Designing a minibinder against CheX

A leucine sits in a loop of the chemotaxis protein CheX from Pseudonocardiaceae, and two helices of a 74-residue minibinder rest against it. All structures here are computed, and each reported effect comes from a prediction of the interface rather than a measurement.

The target: MTEALPVPKQVRDVLSDLLGREVTVNITDPPSADQPVVAVYQHNDTKLAGVIGFTLQLAANTAAATGLVPPGGAEACVEDGELSPLLTDILGEVCNILTGLFNTAGGPHVKFHELHTDAGSVPSDARSHLASLGGRLDLTVDIGGYKGGTLSIVVPLI

The starting binder: MRRRRFRRRRERFVRYLSKSWTLEELHEQLELLAEKYYFYLAKGDKEKADFIEELMGITIDKIEEVVKEKEESQ

The predicted pose of the binder on its target:
């Protein structure tokens, strides 16, 4: 039983409230495109609780919208192929807030552990889960006034 | 997000605005803030709306500063 996965409406509502803008999400297939930006979540015993993967475009635009950086600032990061230090810092705050997507009544405590903005730095267990086909929710995300991308939420299978 | 205190976010925003900005860019920034303000106001989130309004004030102050500098250099 997949107990920690949110439903699409929960993801939309958290993002819309955080970003202060309209957000549209749609369920999609697991992405074929790279998701180099990965947030890792852990239980108190340091075992993996879940991961969130972002396309670079979504990561940059989510951070920019949160931090009141104009869309052009996100476009620059996408053109450079990497997040700026500013957008990385902002996205870390976003990922900390997104911890709530993994918390269910009566479930084990989950906390945000680390944001990886370089695909090569992603721990092997997190990378393996992002490549798995079970225990996942894959969404296209559109942000009003900004560009979107894909978001994948993956929880460990037992 | 801390509901009662936005100190770190305010400080980051002020530092972000300390960069060199054109008047066009500052007006674009103000439009982005206005969109957020009305979004939160419509949802009844007074705390977030008030915070955004404060950031709008900071941006307006920056616009006035830039206009004054431009007039003095001409």
């Amino acid at each position: 039983m997949t107990e920690a996965l949110p439903v699409p409406k929960q993801v939309r509502d958290v993002l819309s409230d955080l970003l202060g803008r309209e957000v549209t999400v749609n369920i999609t297939d697991p992405p074929s495109a790279d998701q180099p930006v990965v947030a890792v979540y852990q239980h108190n015993d340091t075992k993996l609780a879940g991961v969130i993967g972002f396309t670079l475009q979504l990561a940059a635009n989510t951070a920019a919208a949160t931090g009141l950086v104009p869309p052009g600032g996100a476009e620059a990061c996408v053109e450079d192929g990497e997040l700026s230090p500013l957008l990385t810092d902002i996205l870390g705050e976003v990922c900390n807030i997104l911890t709530g997507l993994f918390n269910t009544a009566g479930g084990p405590h989950v906390k945000f552990h680390e944001l990886h903005t370089d695909a090569g730095s992603v721990p092997s267990d997190a990378r393996s889960h992002l490549a798995s086909l079970g225990g996942r929710l894959d969404l296209t995300v559109d942000i009003g006034g900004y560009k979107g991308g894909t978001l994948s939420i993956v929880v460990p299978l037992i | 997000m801390r509901r009662r205190r936005f100190r770190r976010r305010r400080e980051r925003f002020v530092r972000y605005l300390s960069k060199s900005w054109t008047l066009e860019e500052l007006h674009e920034q103000l439009e982005l803030l206005a969109e957020k303000y009305y979004f939160y106001l419509a949802k009844g989130d007074k705390e977030k709306a008030d915070f955004i309004e404060e950031l709008m004030g900071i941006t307006i102050d920056k616009i006035e500063e830039v206009v004054k500098e431009k007039e003095e250099s001409q």

That leucine is the target's Leu68. The binder's first helix also reaches the target's Ile90 and Glu93, while its second runs from the target's Pro70 to Asp17. Each round makes substitutions in the working design, the best binder so far, and is compared with it.

The predicted binding outcome for Lys36 to Arg, in the second helix, is a gain. Lysine already hydrogen-bonds to the target's backbone at Leu19 and Ala65. Arginine keeps those bonds and adds one to the target's Tyr146, despite nearing the like-charged Arg21. Its broad tip, rich in hydrogen-bond donors, probably serves more partners at once. Arg36 joins the working design.

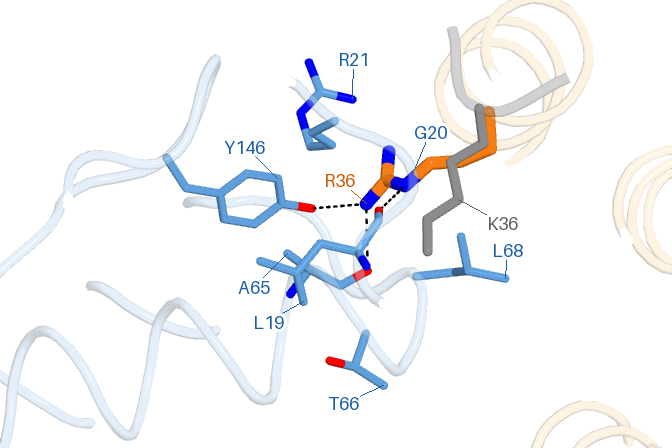
Lys36 to Arg near the target's Leu19, Ala65 and Tyr146, with the old side chain gray, the new one orange and target residues blue. Here and below, any dashes link polar atoms that lie close in one sampled model; some don't hold up in repeat predictions, and the text doesn't count them.

Modeling suggests that with Lys43 to Asn, the binder loses much of its affinity. Lys43, further along that helix, forms a salt bridge with the target's Asp17, which short, neutral asparagine cannot replace. The variant has no reliable placement on the target, so lysine stays.

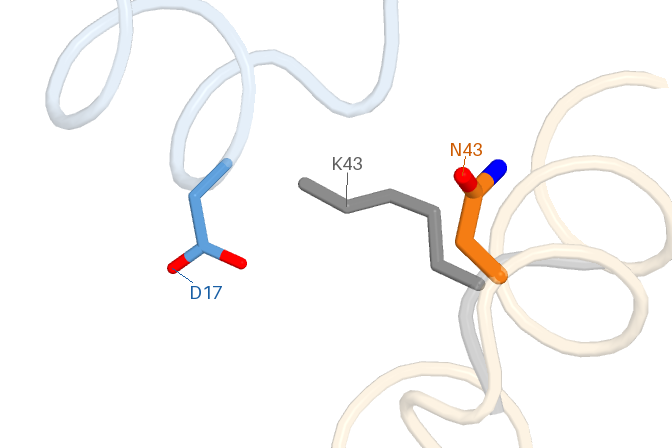
Lys43 to Asn near the target's Asp17, with the variant overlaid on the earlier pose.

Judged against the working design, Phe39 to Arg with Lys48 to Asn greatly diminishes predicted binding. Phe39 lies against the target's Gly20, Arg21 and Glu22, and Lys48, in the third helix, pairs with Asp17. No dependable pose emerges, and either the lost ring or the lost charge could be responsible.

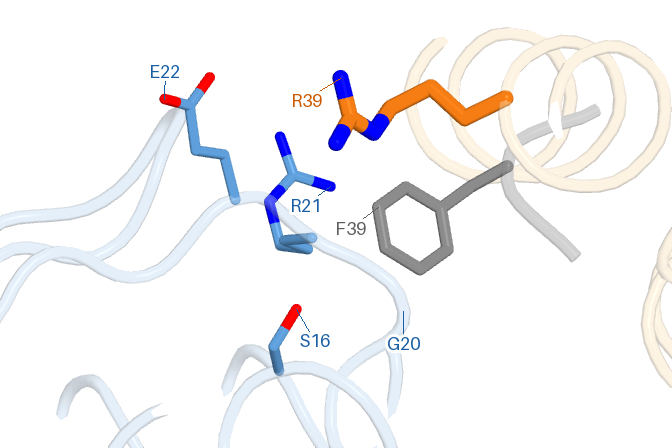
Phe39 to Arg beside the target's Gly20, Arg21 and Glu22.

With the working design as baseline, Arg36 to Trp with Ile52 to Leu sharply lowers predicted affinity. The model cannot settle on a complex. Ile52 only grazes the target's Leu68, so suspicion falls on bulky tryptophan, which cannot reproduce arginine's hydrogen bonds, though the effects are not separated.

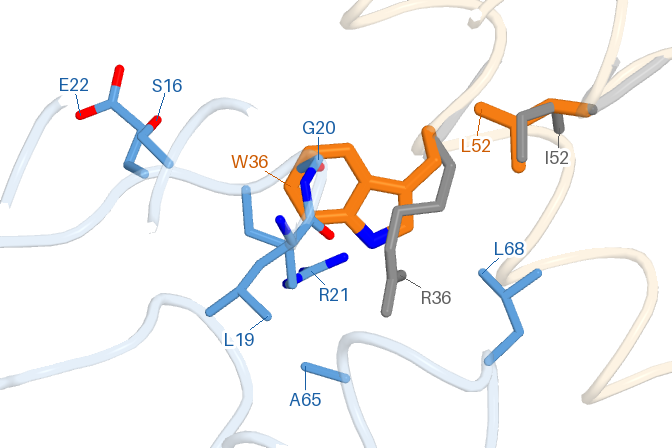
Arg36 to Trp and Ile52 to Leu, overlaid on the earlier pose near the target's Leu19, Ala65 and Leu68.

If Glu28 to Leu and Arg36 to Gln are applied, binding is expected to go far down. Glu28 rests on the target's Pro70, and glutamine lacks the reach and charge of Arg36. With the pose again uncertain, neither substitution can be singled out.

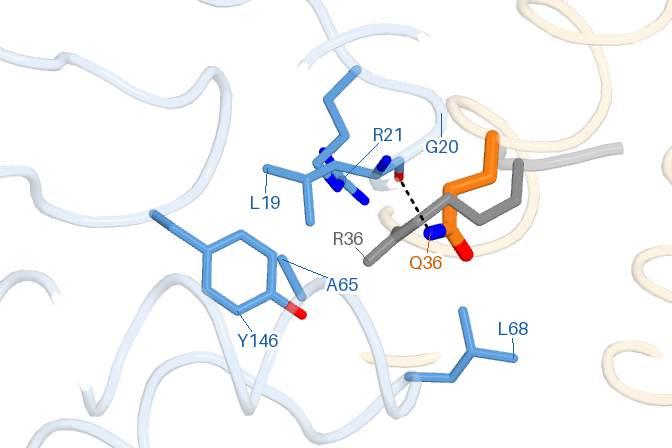
Arg36 to Gln near the target's Leu19, Ala65 and Tyr146.

For Arg5 to Ser, Gln29 to Ile and Ile52 to Ser together, the predicted outcome is a gain. Position 29 trades a hydrogen bond to the target's Leu68 backbone for light contact with Leu68 and Pro70, and neither serine steadily touches the target. The binder's Tyr16 now bonds to that backbone and Arg36 adds the target's Thr66, while Arg12 loses some contacts. The interface may simply settle better. All three are carried forward, with no individual credit.

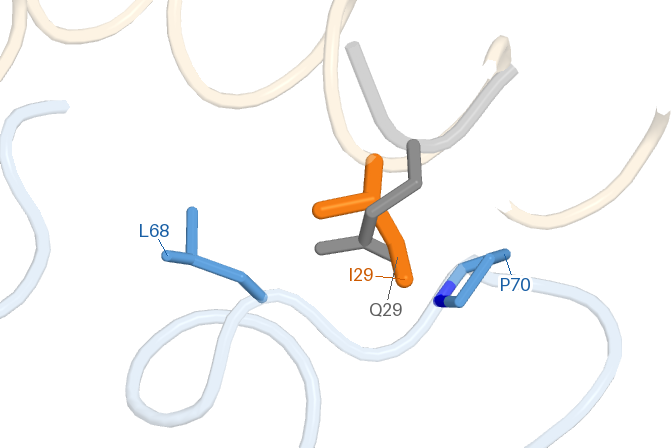
Gln29 to Ile beside the target's Leu68 and Pro70.

In the model, combining Ile29 to Tyr, Phe39 to Gln and Tyr40 to Ile costs much of the binder's affinity. Tyr40 hydrogen-bonds to the target's backbone at Asp17 and Gly20, which isoleucine's side chain cannot do, and Phe39 covers the adjoining surface. Losing both rings is a plausible cause, but there is no trustworthy pose to inspect.

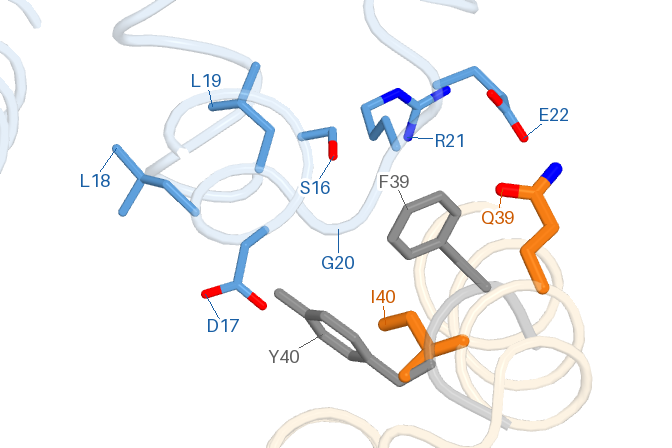
Tyr40 to Ile and Phe39 to Gln, overlaid on the earlier pose along the target's Ser16 to Glu22.

Against the working design, Leu33 to Val confers improved predicted binding. Both side chains pack against the target's Leu68. The binder's Arg9 gains a salt bridge to the target's Glu93, while Tyr16 loses its backbone bond. The smaller side chain may let the helices seat more comfortably, and Val33 is kept.

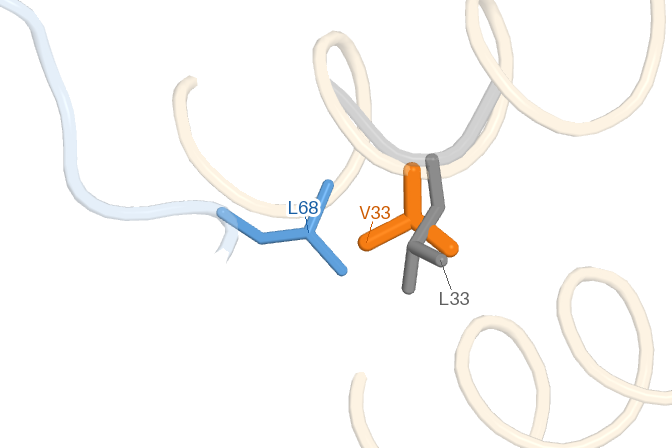
Leu33 to Val against the target's Leu68.

Leu32 to Ala with Lys48 to Ser drops computed affinity far below baseline. Leucine covers the target's Leu68, Pro70 and Tyr146, whereas alanine only brushes the surface. Serine gives up the salt bridge to the target's Asp17, and the binder's Arg9 loses its own. Packing and charge pairing weaken together, so either could matter.

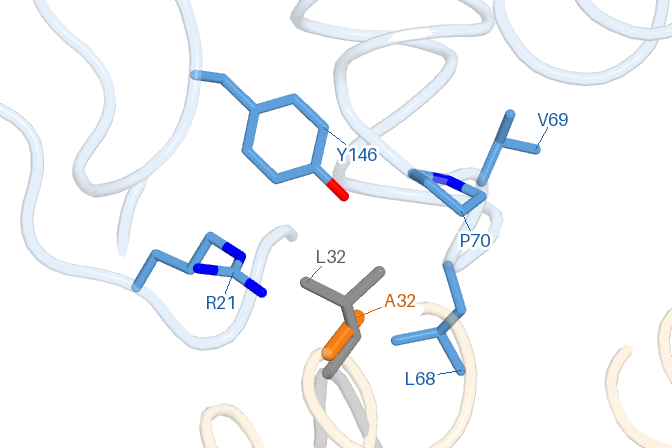
Leu32 to Ala near the target's Leu68, Pro70 and Tyr146.

If Arg36 to Lys restores the original residue, predicted binding goes steeply down. Arginine now bonds to the target's backbone at Leu19, Ala65 and Thr66, while lysine misses Leu19. The charge is unchanged, which suggests that arginine's shape is what ties these stretches of backbone together.

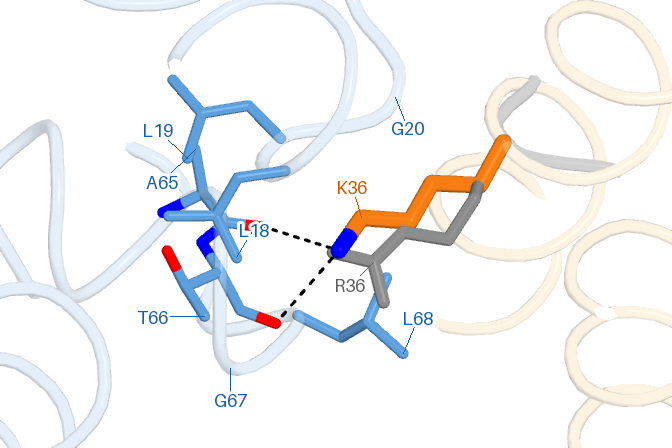
Arg36 to Lys among the target's Leu19, Ala65, Thr66 and Leu68.

The modeled outcome for Arg12 to Asn, Lys43 to Arg and Lys48 to Ile is a large loss. Arg12, in the first helix, lies on the target's Leu86 and Ile90 and pairs with Asp89 and Glu93; asparagine manages only a hydrogen bond to Glu93. Arg43 preserves its bridge to the target's Asp17, but Ile48 cannot. The missing charges are the likely culprits.

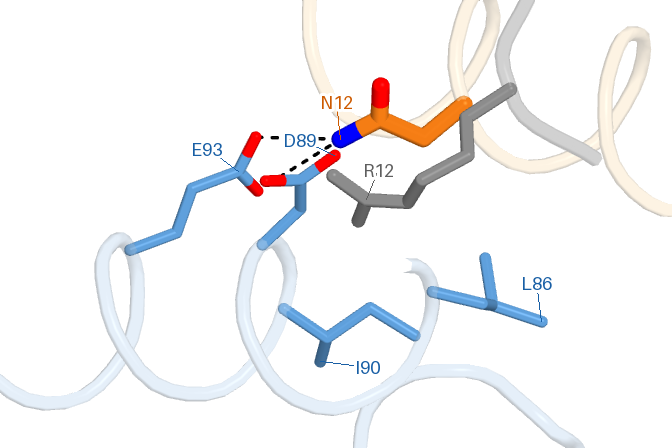
Arg12 to Asn facing the target's Leu86, Asp89, Ile90 and Glu93.

Modeling suggests that with Glu28 to Asp and Ile29 to Thr, the binder retains about the same affinity. Both original residues rest on the target's Pro70. Aspartate loses steady contact and threonine barely reaches, so this packing seems to count for little. The working design stands.

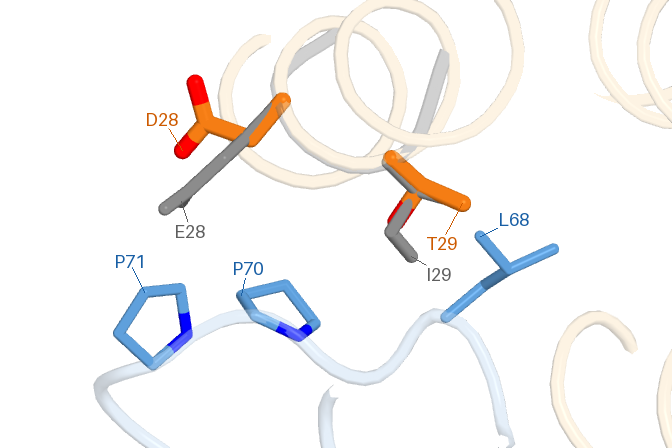
Ile29 to Thr and Glu28 to Asp near the target's Leu68, Pro70 and Pro71.

Compared with the working design, Leu32 to Val with Val67 to Ala improves predicted binding. Val32 lets go of the target's Tyr146 but, unlike alanine earlier, stays packed on Leu68 and Pro70. The binder's Glu35 adds packing against the target's Arg21. Binder position 67, in the third helix, has no steady target contact either way. A snugger fit at 32 is plausible but not isolated, and both substitutions are adopted.

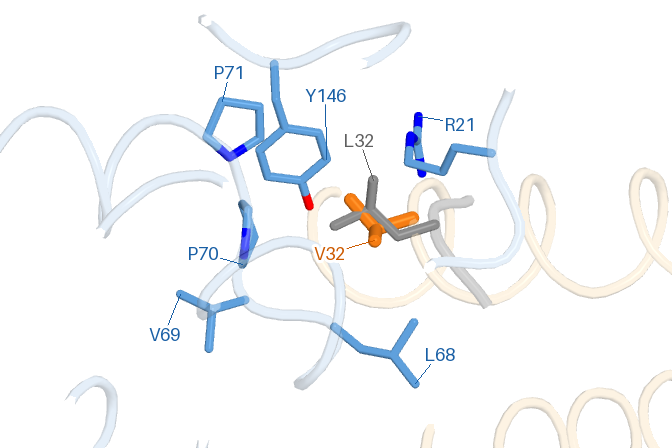
Leu32 to Val near the target's Leu68, Pro70 and Tyr146.

Arg9 to Leu with Glu35 to Asp keeps predicted affinity near baseline. Leucine gives up the bridge to the target's Glu93 and skims Thr66 and Gly67, while the shorter aspartate still pairs with the target's Arg21. The binder's Tyr16 gains contact with the target's Pro70, perhaps compensating. Neither substitution is kept.

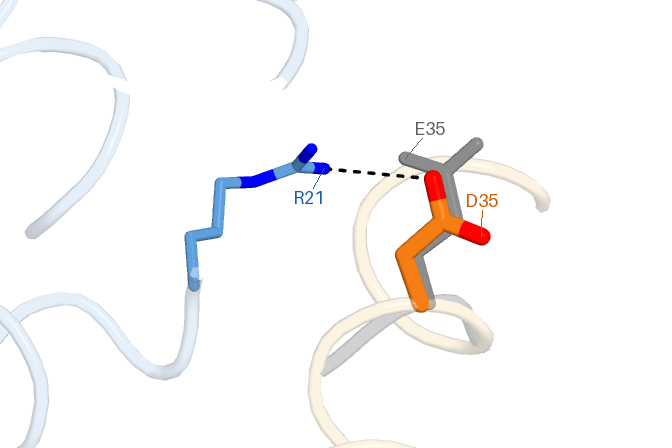
Glu35 to Asp beside the target's Arg21.

If Arg9 to Leu and Glu35 to Asp are applied along with Glu11 to Lys, binding is expected to stay about flat. Position 11 has no steady target contact with either charge. Asp35 again holds the target's Arg21, and although Arg12 loses its bridge to the target's Asp89, the working design is neither beaten nor clearly ahead.

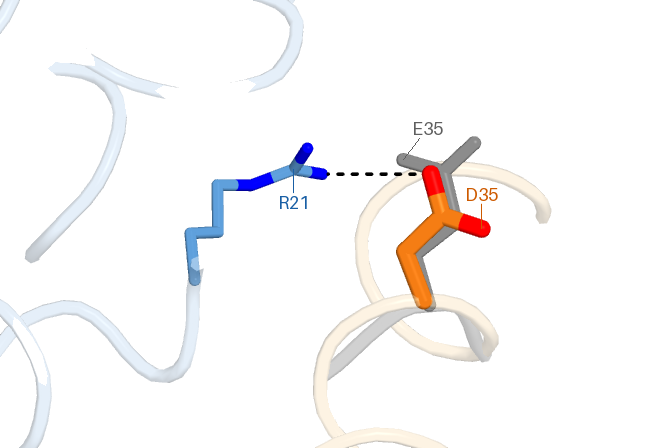
Glu35 to Asp, in the variant carrying Lys11, beside the target's Arg21.

For Ile29 to Asp, Asp45 to His and Lys48 to Tyr, the computed outcome is a large loss. Asp29 still meets the target's Pro70, and histidine removes a like charge near the target's Asp17. But Tyr48 hardly touches Asp17, and the binder's Lys43 loses its bridge there too. Leaving that aspartate unpaired probably outweighs any relief, though a charge beside nonpolar Pro70 may also hurt.

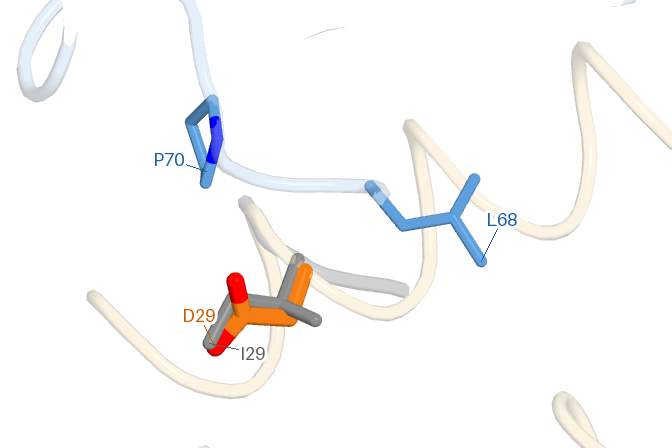
Ile29 to Asp near the target's Leu68 and Pro70.

The model indicates that with Arg12 to Ser, the binder loses affinity. Serine makes none of arginine's contacts with the target's Leu86, Ile90, Asp89 and Glu93, and the binder's Arg8 and Arg9 lose their bridges to Glu93 as well. Arg12 appears to hold this part of the first helix against the target, and it stays.

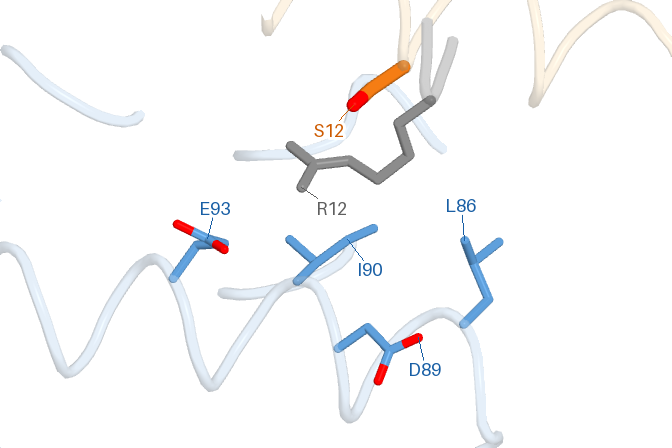
Arg12 to Ser facing the target's Leu86, Asp89, Ile90 and Glu93.

The best design overall carries Ser5, Ile29, Val32, Val33, Arg36, Ser52 and Ala67. It is predicted to bind far better than the start, with a confidently modeled interface.

Its sequence: MRRRSFRRRRERFVRYLSKSWTLEELHEILEVVAERYYFYLAKGDKEKADFSEELMGITIDKIEEVAKEKEESQ

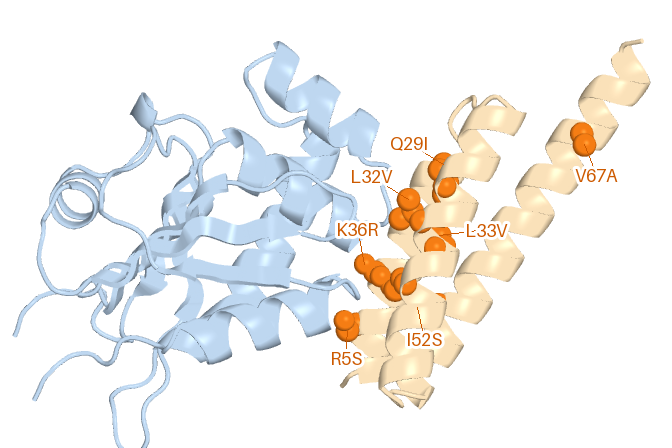
The final complex, with the target pale blue, the binder pale orange and side chains that differ from the start as orange spheres.

For this target, the predictions favor arginine at binder position 36, bonding to the target's backbone at Leu19, Ala65 and Thr66; even lysine falls short. Around the target's Leu68 they favor compact nonpolar side chains, with valine at 33 and, less certainly, at 32, alongside Phe13. They also favor positive charges on both flanks: Arg12 toward the target's Asp89 and Glu93, and Lys43 and Lys48 toward Asp17. Aromatic rings at 39 and 40 cover the target's Gly20, and either acid at 35 pairs with its Arg21.

Binder positions 9, 11, 28 and 29 tolerate some change. The predictions argue against short neutral residues at 12 or 43 and against replacing Arg36. Removing the charge at 48, the rings at 39 and 40, or most of the side chain at 32 also looks risky, although those substitutions appear only in combination with others.